# Nanobody Mutations at the Surface of TerB

The target is the tellurite resistance protein TerB from Pleomorphomonadaceae.

Target sequence, numbered sequentially: MKTPLTVHEALIYAMVTTSAADHRMKPAEFAKLRALVDLLPVFSGFAGDTMTVANACIETLDRDHGLDTILEAIDLSLPAALKETAYALAVDIAAADVEVPQEELVFLQMMEDRFLIDKLVVAAIERSARIRFRRRPA

Starting nanobody, also numbered sequentially and serving as the first reference: QVQLQESGGGLVQPGGSLRLSCIASGRRSGIVLMGWFRQVPGKERTFVSGITTPYDSTYYVNSVKGRFTISRDRAKNTVYLQMNSLKPEDTAVYYCAAINYKESKTYWGQGTQVTVSS

Here is the predicted structure of the unmutated complex.
Amino acid sequence: MKTPLTVHEALIYAMVTTSAADHRMKPAEFAKLRALVDLLPVFSGFAGDTMTVANACIETLDRDHGLDTILEAIDLSLPAALKETAYALAVDIAAADVEVPQEELVFLQMMEDRFLIDKLVVAAIERSARIRFRRRPA
Amino acid sequence: QVQLQESGGGLVQPGGSLRLSCIASGRRSGIVLMGWFRQVPGKERTFVSGITTPYDSTYYVNSVKGRFTISRDRAKNTVYLQMNSLKPEDTAVYYCAAINYKESKTYWGQGTQVTVSS
Repeated sequence: MKTPLTVHEALIYAMVTTSAADHRMKPAEFAKLRALVDLLPVFSGFAGDTMTVANACIETLDRDHGLDTILEAIDLSLPAALKETAYALAVDIAAADVEVPQEELVFLQMMEDRFLIDKLVVAAIERSARIRFRRRPA
Repeated sequence: QVQLQESGGGLVQPGGSLRLSCIASGRRSGIVLMGWFRQVPGKERTFVSGITTPYDSTYYVNSVKGRFTISRDRAKNTVYLQMNSLKPEDTAVYYCAAINYKESKTYWGQGTQVTVSS
């Protein structure tokens, strides 16, 4: 794995790793990731290829120590304020699915704990996602 | 396929302690995290604590930090949850879990009841 990551790469890694995955992200999750990269000001000036960065993340995750390695790399590469951004992006990726697998929920808890994110910030991010991704009643 | 067996649950007074154990057997390749979830009747299972393979990085939900400690004995293939300063809200069925992240699969034990009551 390339170390250190750029800020852009670390944010993409957070989103990719959140996906409970075989060797590829689900189409809906990748579409959401791409839309966020194209939309959000934090990605301004990103000149790389989103798929290339995503594939590098997946290759790292597939190694014996992959999950720990990715969490450490993101932790070292992001300033504290952008760790909150990473968490918010990860929540949005998890919310792209109708049902969120336990593995994705565990990864979010690992980010919260590892990055020492304020409980009030976590609650606000999660609440906002629940409101924004609510499906209309049947 | 990994098989998980919990033990150590029981009835304890508020402020008391319990130590949960989870013995893993069978195929363990691909398991990146072992840990504990808990479930109150009528609610979903929620994450409590986890320990990663192979570096033993530990993770806790905020409500248990400072009170619960997760650890592993590699020789016995056993994960422990030391639960101190127990509160009535810790009352739940505690499940050992093993997560294969690559396969997107979580393996569960049968659960052990923890009841915190006077």

The structures and the binding effects described here are all computed by a structure prediction model, and no experiment has confirmed them.

## The CDR3 Tip and the CDR2 Edge

The first mutation is K102Y, in CDR3. In the reference, the binder's K102 lies against H23 in a loop of the target. It is a long, positively charged side chain close to D22, the acidic neighbour of H23 in the target sequence.

The predicted effect of K102Y on binding, judged against the reference, is a reduction. The model no longer places the mutant with confidence, so no new contacts can be described for Y102. One plausible reason is the loss of positive charge near an acidic stretch of the target, since tyrosine offers an aromatic ring but no charge. The reference keeps K102.

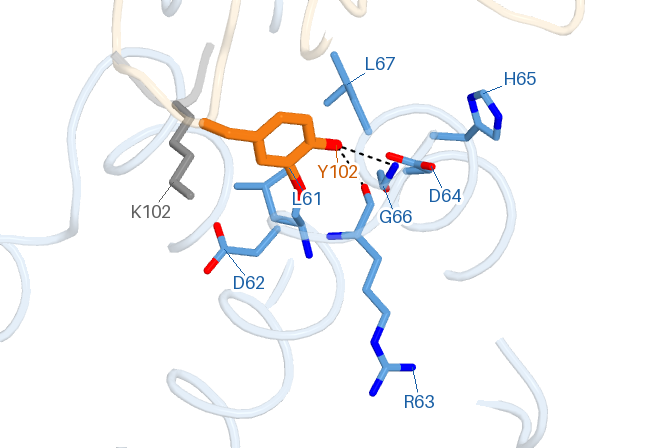
Close-up of K102Y near the target's L61, D62 and H65, with the old side chain in gray, the new one in orange and the target's residues in blue. The close-ups each come from a single predicted structure, whose polar contacts are dashed; the text counts only contacts that most of the models share.

The next mutation is Y59R, in CDR2. The binder's Y59 packs against M110, D113 and R114 on a target helix and also hydrogen-bonds to R114. It therefore combines an aromatic surface with a polar group.

Assessed for binding to the target, the Y59R mutant is predicted to bind less strongly than the reference. Again the model settles on no reliable placement. Arginine lacks the aromatic ring and the hydroxyl group, and it brings a positive charge towards the target's own R114, which probably disfavours the exchange. The reference is unchanged.

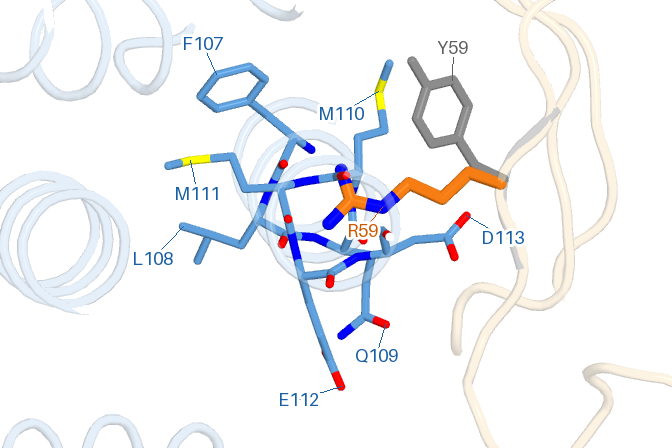
Close-up of Y59R laid onto the earlier design's pose, near the target's M110, E112 and D113.

## The CDR3 Loop

Mutation E103I replaces an acidic residue in CDR3. The binder's E103 makes only marginal contact with A21 in a target loop, and it should not be confused with the target's own E103, a helix residue that several binder side chains touch.

E103I, compared with the reference, is predicted to enhance affinity for the target, and by a large margin. I103 itself still makes only light contact, now with A21 and D22. Around it, the binder's Y101 gains packing against F107, and S104 forms a hydrogen bond between its backbone and that of A21. A likely contribution is that a hydrophobic side chain suits A21 better than a charged one, and no longer sets a negative charge near D22. This mutant becomes the reference.

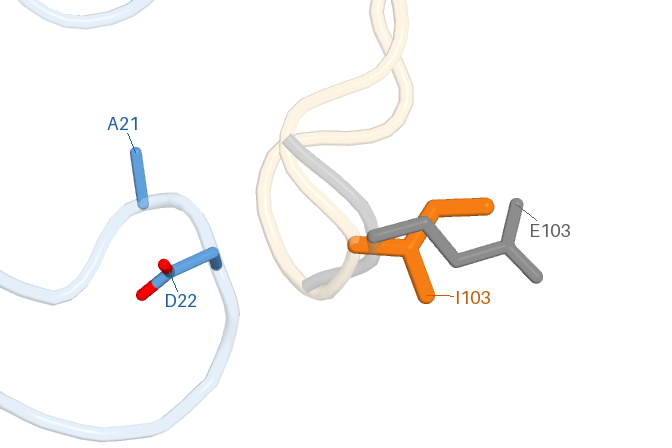
Close-up of E103I near the target's A21 and D22.

Mutation Y101F removes a single hydroxyl group from the neighbouring part of CDR3. In the reference, the side chain of Y101 hydrogen-bonds to the backbone of T17, while the residue packs against T17, A21, L67, E103 and F107 of the target.

For Y101F on the binder, predicted binding is flat against the reference. F101 keeps its packing on L67 and the target's E103 but loses the hydrogen bond to T17. Elsewhere, K65 now packs against D113 and K102 against H23, while S104 leaves D22. The hydroxyl group seems dispensable here, perhaps because the aromatic ring remains. The mutation is not carried forward.

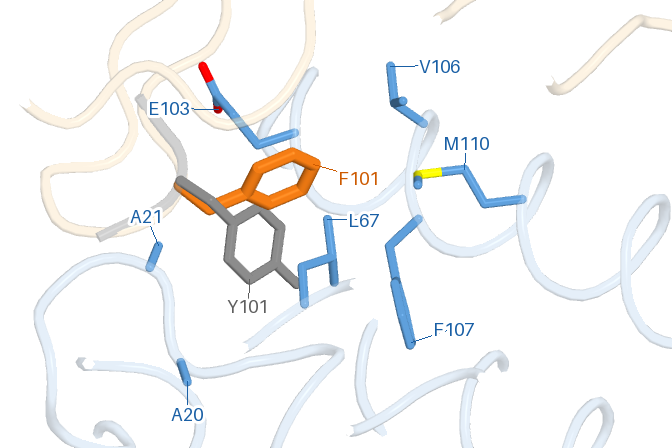
Close-up of Y101F near the target's L67, E103 and F107.

Mutation T106S, at the far end of CDR3, trims a methyl group and keeps the hydroxyl. The binder's T106 holds the target's E103 twice, with one hydrogen bond from its backbone and another from its side chain.

Judged against the reference, the T106S mutant's predicted hold on the target is much looser. No confident arrangement emerges, so it is not known which contacts survive. Serine could in principle make the same polar contacts, so the known contacts do not explain the size of the drop. The reference keeps T106.

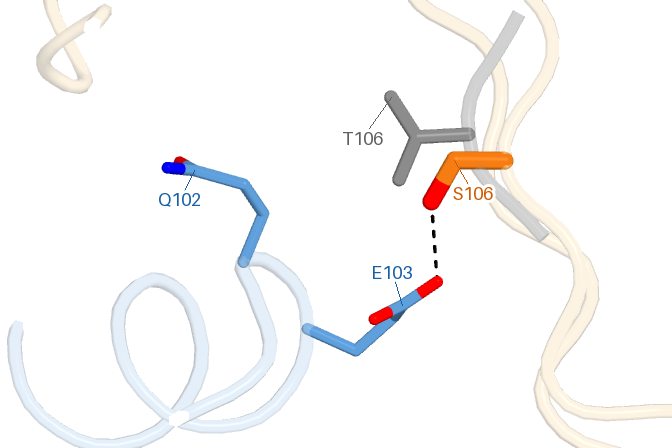
Close-up of T106S near the target's Q102 and E103.

## Y59 and the CDR3 Tip

Mutation Y59W returns to CDR2, where Y59 still packs against M110, D113 and R114 and hydrogen-bonds to R114. Unlike arginine, tryptophan preserves aromatic character, but it is larger and has no hydroxyl group.

The predicted effect of Y59W on binding is strongly negative. The model finds no dependable position for the mutant. Aromaticity alone therefore appears insufficient at this site; the added bulk or the missing hydroxyl may be at fault. The mutation is dropped.

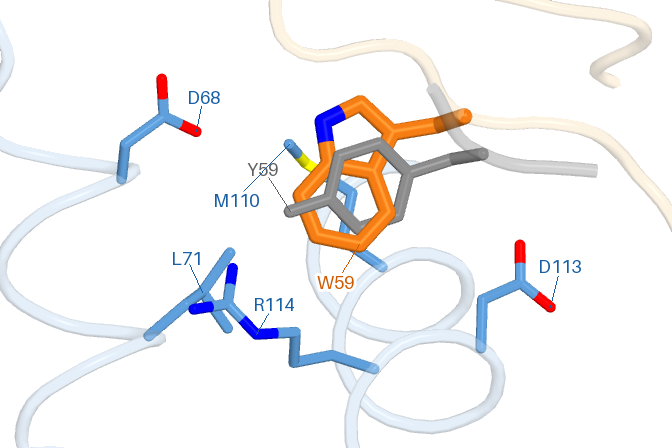
Close-up of Y59W near the target's M110, D113 and R114.

The next mutant carries two mutations, Y101F and I103N. In the reference, Y101 hydrogen-bonds to the backbone of T17 and packs against T17, A21, L67, E103 and F107, while I103 lightly touches A21 and D22.

The predicted effect of Y101F with I103N on binding, judged against the reference, is a large reduction. F101 retains L67 and the target's E103, but N103 has no steady contact. K102 gains H23, yet S104 loses its hydrogen bonds to A21 and E103, and T106 loses its backbone hydrogen bond to E103. Because Y101F alone leaves the prediction level against this same reference, the drop points to I103N or to the pairing. Asparagine's polarity probably suits the site near A21 less well than isoleucine. Neither mutation is kept.

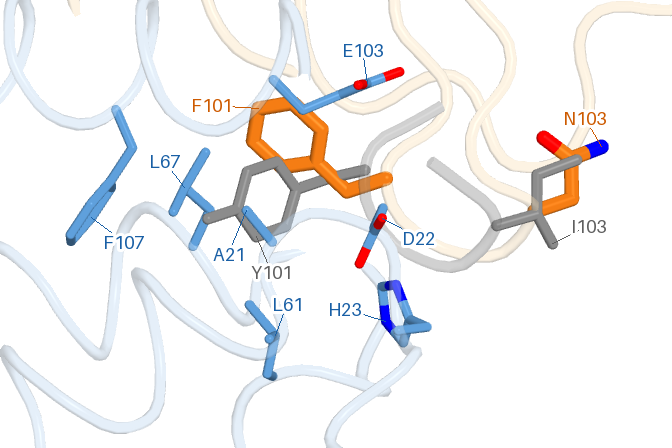
Close-up of Y101F and I103N near the target's A21, D22, L67 and E103.

Mutation Y101P tests the same CDR3 position with a small, rigid residue. The starting contacts are again the hydrogen bond to the backbone of T17 and packing against T17, A21, L67, E103 and F107.

Assessed for binding to the target, the Y101P mutant is predicted to bind far less strongly than the reference. Its placement is too uncertain to read contacts from. Proline has no aromatic ring and restricts the backbone, and either change could disturb the loop. Y101 stays in the reference.

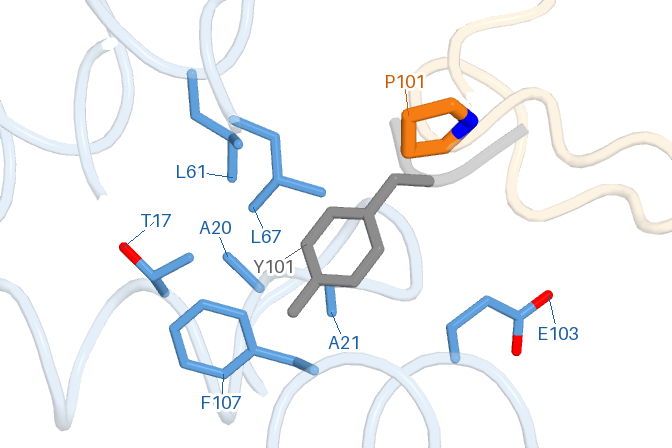
Close-up of Y101P near the target's T17, L67, E103 and F107.

## The CDR2 Turn and Residue 101

Mutation P54G lies in the CDR2 turn. The binder's P54 packs against H65, a loop residue of the target.

P54G, compared with the reference, is predicted to enhance affinity for the target, again by a large margin. G54 itself makes only slight contact with H65 and D68. Its neighbour Y55, however, gains a backbone hydrogen bond to D68 and another hydrogen bond to T69. Glycine is smaller and more flexible than proline, which may let the turn settle closer to this helix. The new reference therefore carries E103I and P54G.

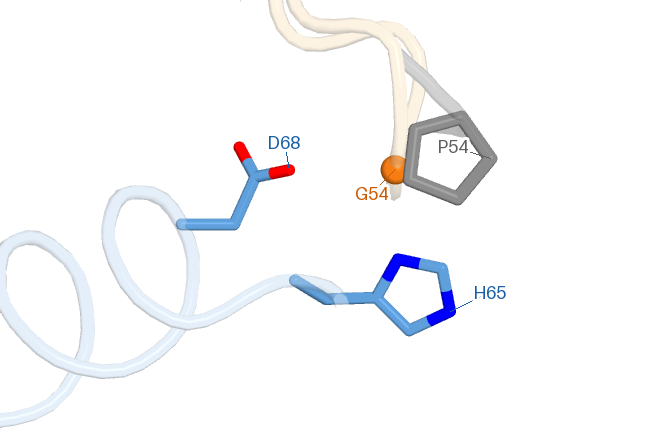
Close-up of P54G near the target's H65 and D68.

Mutation Y101F now appears on this changed background. Here Y101 still hydrogen-bonds to the backbone of T17, and it packs against T17, L61, E103 and F107.

For Y101F on the binder, predicted binding is once more level with the reference. F101 keeps packing against the target's E103 but loses the other listed contacts. The model appears to tolerate that loss, although the contacts do not show what compensates for it. The reference keeps Y101.

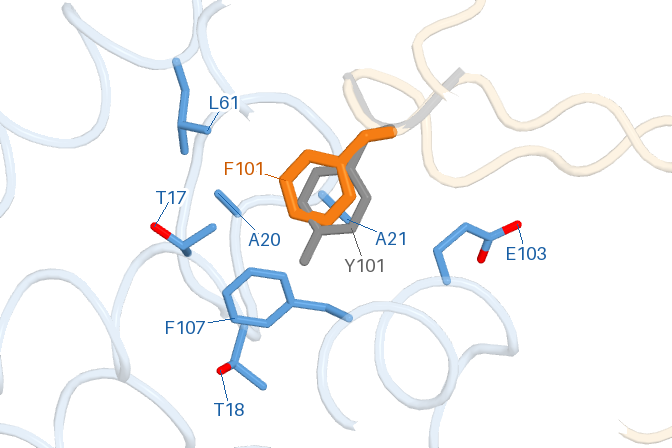
Close-up of Y101F near the target's T17, L61, E103 and F107.

## CDR2 Beside CDR1

Mutation Y59W is also repeated on the new background, where Y59 has the same partners as before: packing against M110, D113 and R114, and a hydrogen bond to R114.

Judged against the reference, the Y59W mutant's predicted hold on the target is much looser. As before, the model gives no trustworthy arrangement. The improved CDR2 turn does not rescue the larger ring, which is consistent with a site that needs tyrosine's particular size and polarity. The reference is unchanged.

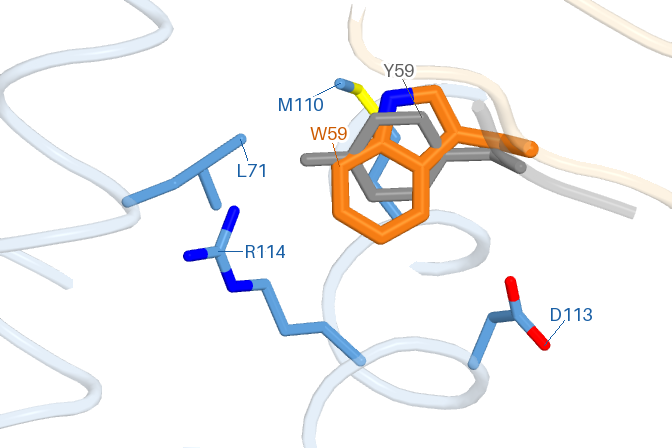
Close-up of Y59W near the target's L71, M110, D113 and R114.

The next mutant combines L33I in CDR1 with Y55R in CDR2. L33 packs against M110. Y55 packs against H65 and D68, hydrogen-bonds to D68 through its backbone, and forms a further hydrogen bond to T69.

The predicted effect of L33I with Y55R on binding is neutral. I33 packs against L67 as well as M110. R55 keeps its contacts with D68 and T69, gives up H65 and gains a salt bridge with E72, an attraction between opposite charges. W108 also packs against Q102. The new salt bridge may offset the lost aromatic packing, but the two mutations are not separated, so neither can be judged alone. Neither is carried forward.

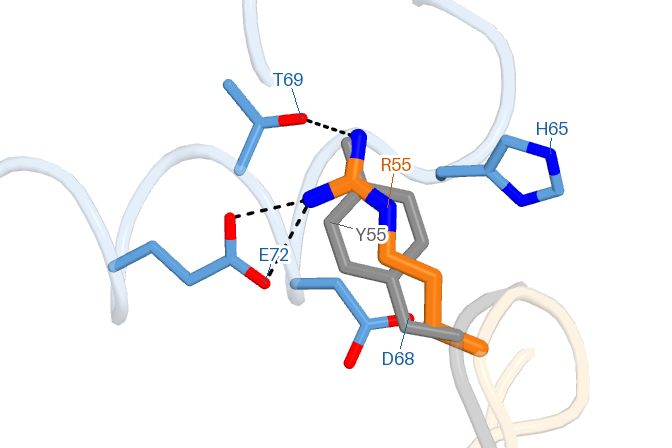
Close-up of Y55R near the target's H65, D68, T69 and E72.

Mutation Y59M offers a flexible, hydrophobic side chain in place of the tyrosine that packs against M110, D113 and R114 and hydrogen-bonds to R114.

The predicted effect of Y59M on binding, judged against the reference, is a large reduction, and the model cannot position the mutant reliably. Methionine might suit M110, but it lacks both the ring and the hydroxyl group, which probably leaves the polar side of the site unsatisfied. Y59 remains.

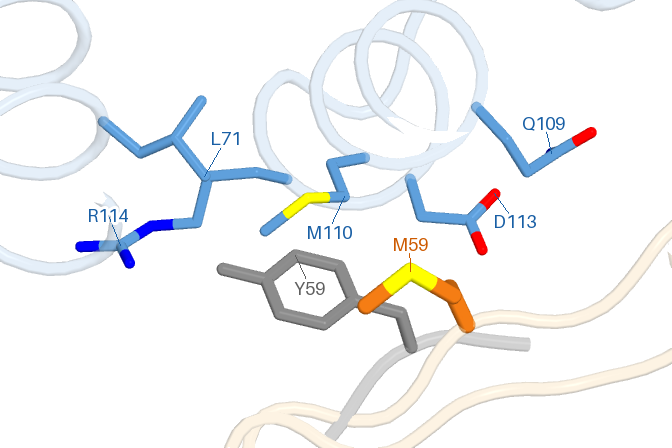
Close-up of Y59M near the target's M110, D113 and R114.

## CDR1 with CDR3

This mutant pairs V32D in CDR1 with Y101F in CDR3. V32 only grazes L67. Y101 hydrogen-bonds to the backbone of T17 and packs against T17, L61, E103 and F107.

Assessed for binding to the target, the V32D and Y101F mutant is predicted to bind more strongly than the reference. D32 packs against L67, and F101 now reaches L67, E103, V106, F107 and M110. K102 also packs against L61. The broader contact of a hydrophobic ring with hydrophobic residues may help. Y101F alone is neutral on this same background, so the gain depends on V32D or on the combination; V32D is not tested alone. Both mutations enter the reference.

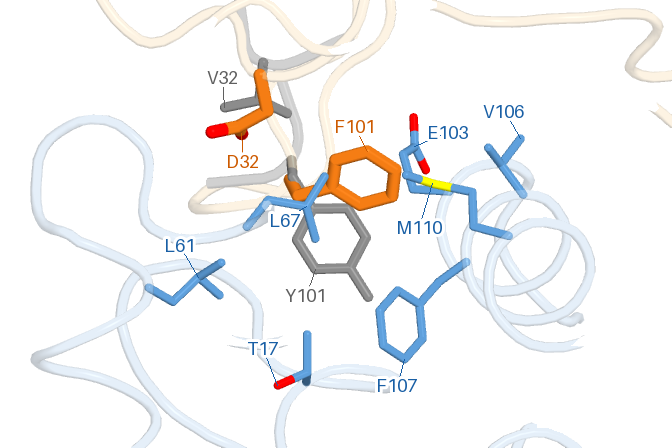
Close-up of V32D and Y101F near the target's L61, L67, V106, F107 and M110.

## The CDR2 Turn

Mutation G54K places a long, positively charged side chain in the CDR2 turn, where G54 makes a backbone hydrogen bond to D68.

G54K, compared with the reference, is predicted to reduce affinity for the target. K54 packs against H65 but loses the hydrogen bond to D68, and Y55 loses its hydrogen bond to T69. Although lysine's charge could attract D68, the small size of glycine seems to matter more. G54 is retained.

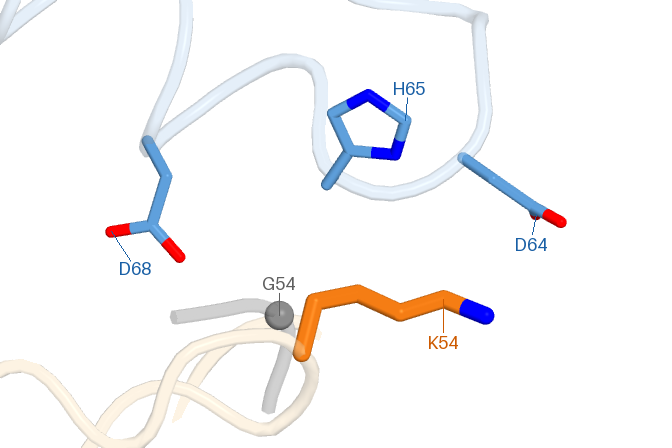
Close-up of G54K near the target's D64, H65 and D68.

The best design overall carries V32D, P54G, Y101F and E103I, and its predicted binding is far stronger than that of the starting nanobody.

Final nanobody sequence: QVQLQESGGGLVQPGGSLRLSCIASGRRSGIDLMGWFRQVPGKERTFVSGITTGYDSTYYVNSVKGRFTISRDRAKNTVYLQMNSLKPEDTAVYYCAAINFKISKTYWGQGTQVTVSS

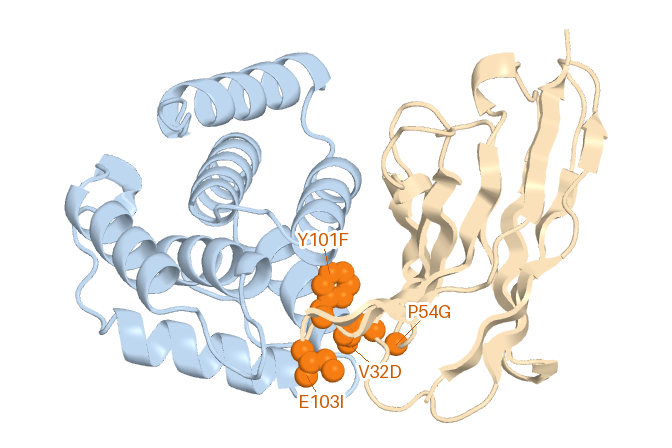
The whole final complex, with the target in pale blue, the binder in pale orange, and the changed side chains D32, G54, F101 and I103 as orange spheres.

## What TerB Wants from a Binder

The predictions favor tyrosine at binder position 59, facing M110, D113 and R114. Arginine, tryptophan and methionine all fare worse, so charge, extra bulk or simple hydrophobicity is no substitute. They also favor threonine at 106, beside the target's E103, where even serine is costly, and lysine at 102, although only tyrosine is tried there.

In the CDR2 turn, glycine at 54 is preferred over both proline and lysine, apparently because it lets neighbouring residues reach D68 and T69. Position 55 may accept tyrosine or arginine, but arginine is seen only alongside L33I.

At 101, an aromatic side chain suits the patch around L67 and F107: tyrosine and phenylalanine perform alike on their own, and proline is best avoided. At 103, near A21 and D22, isoleucine is favored over glutamate, and asparagine looks unsuitable, though it is tried only with Y101F. Aspartate at 32 is promising only in company with F101, and its own share remains unresolved.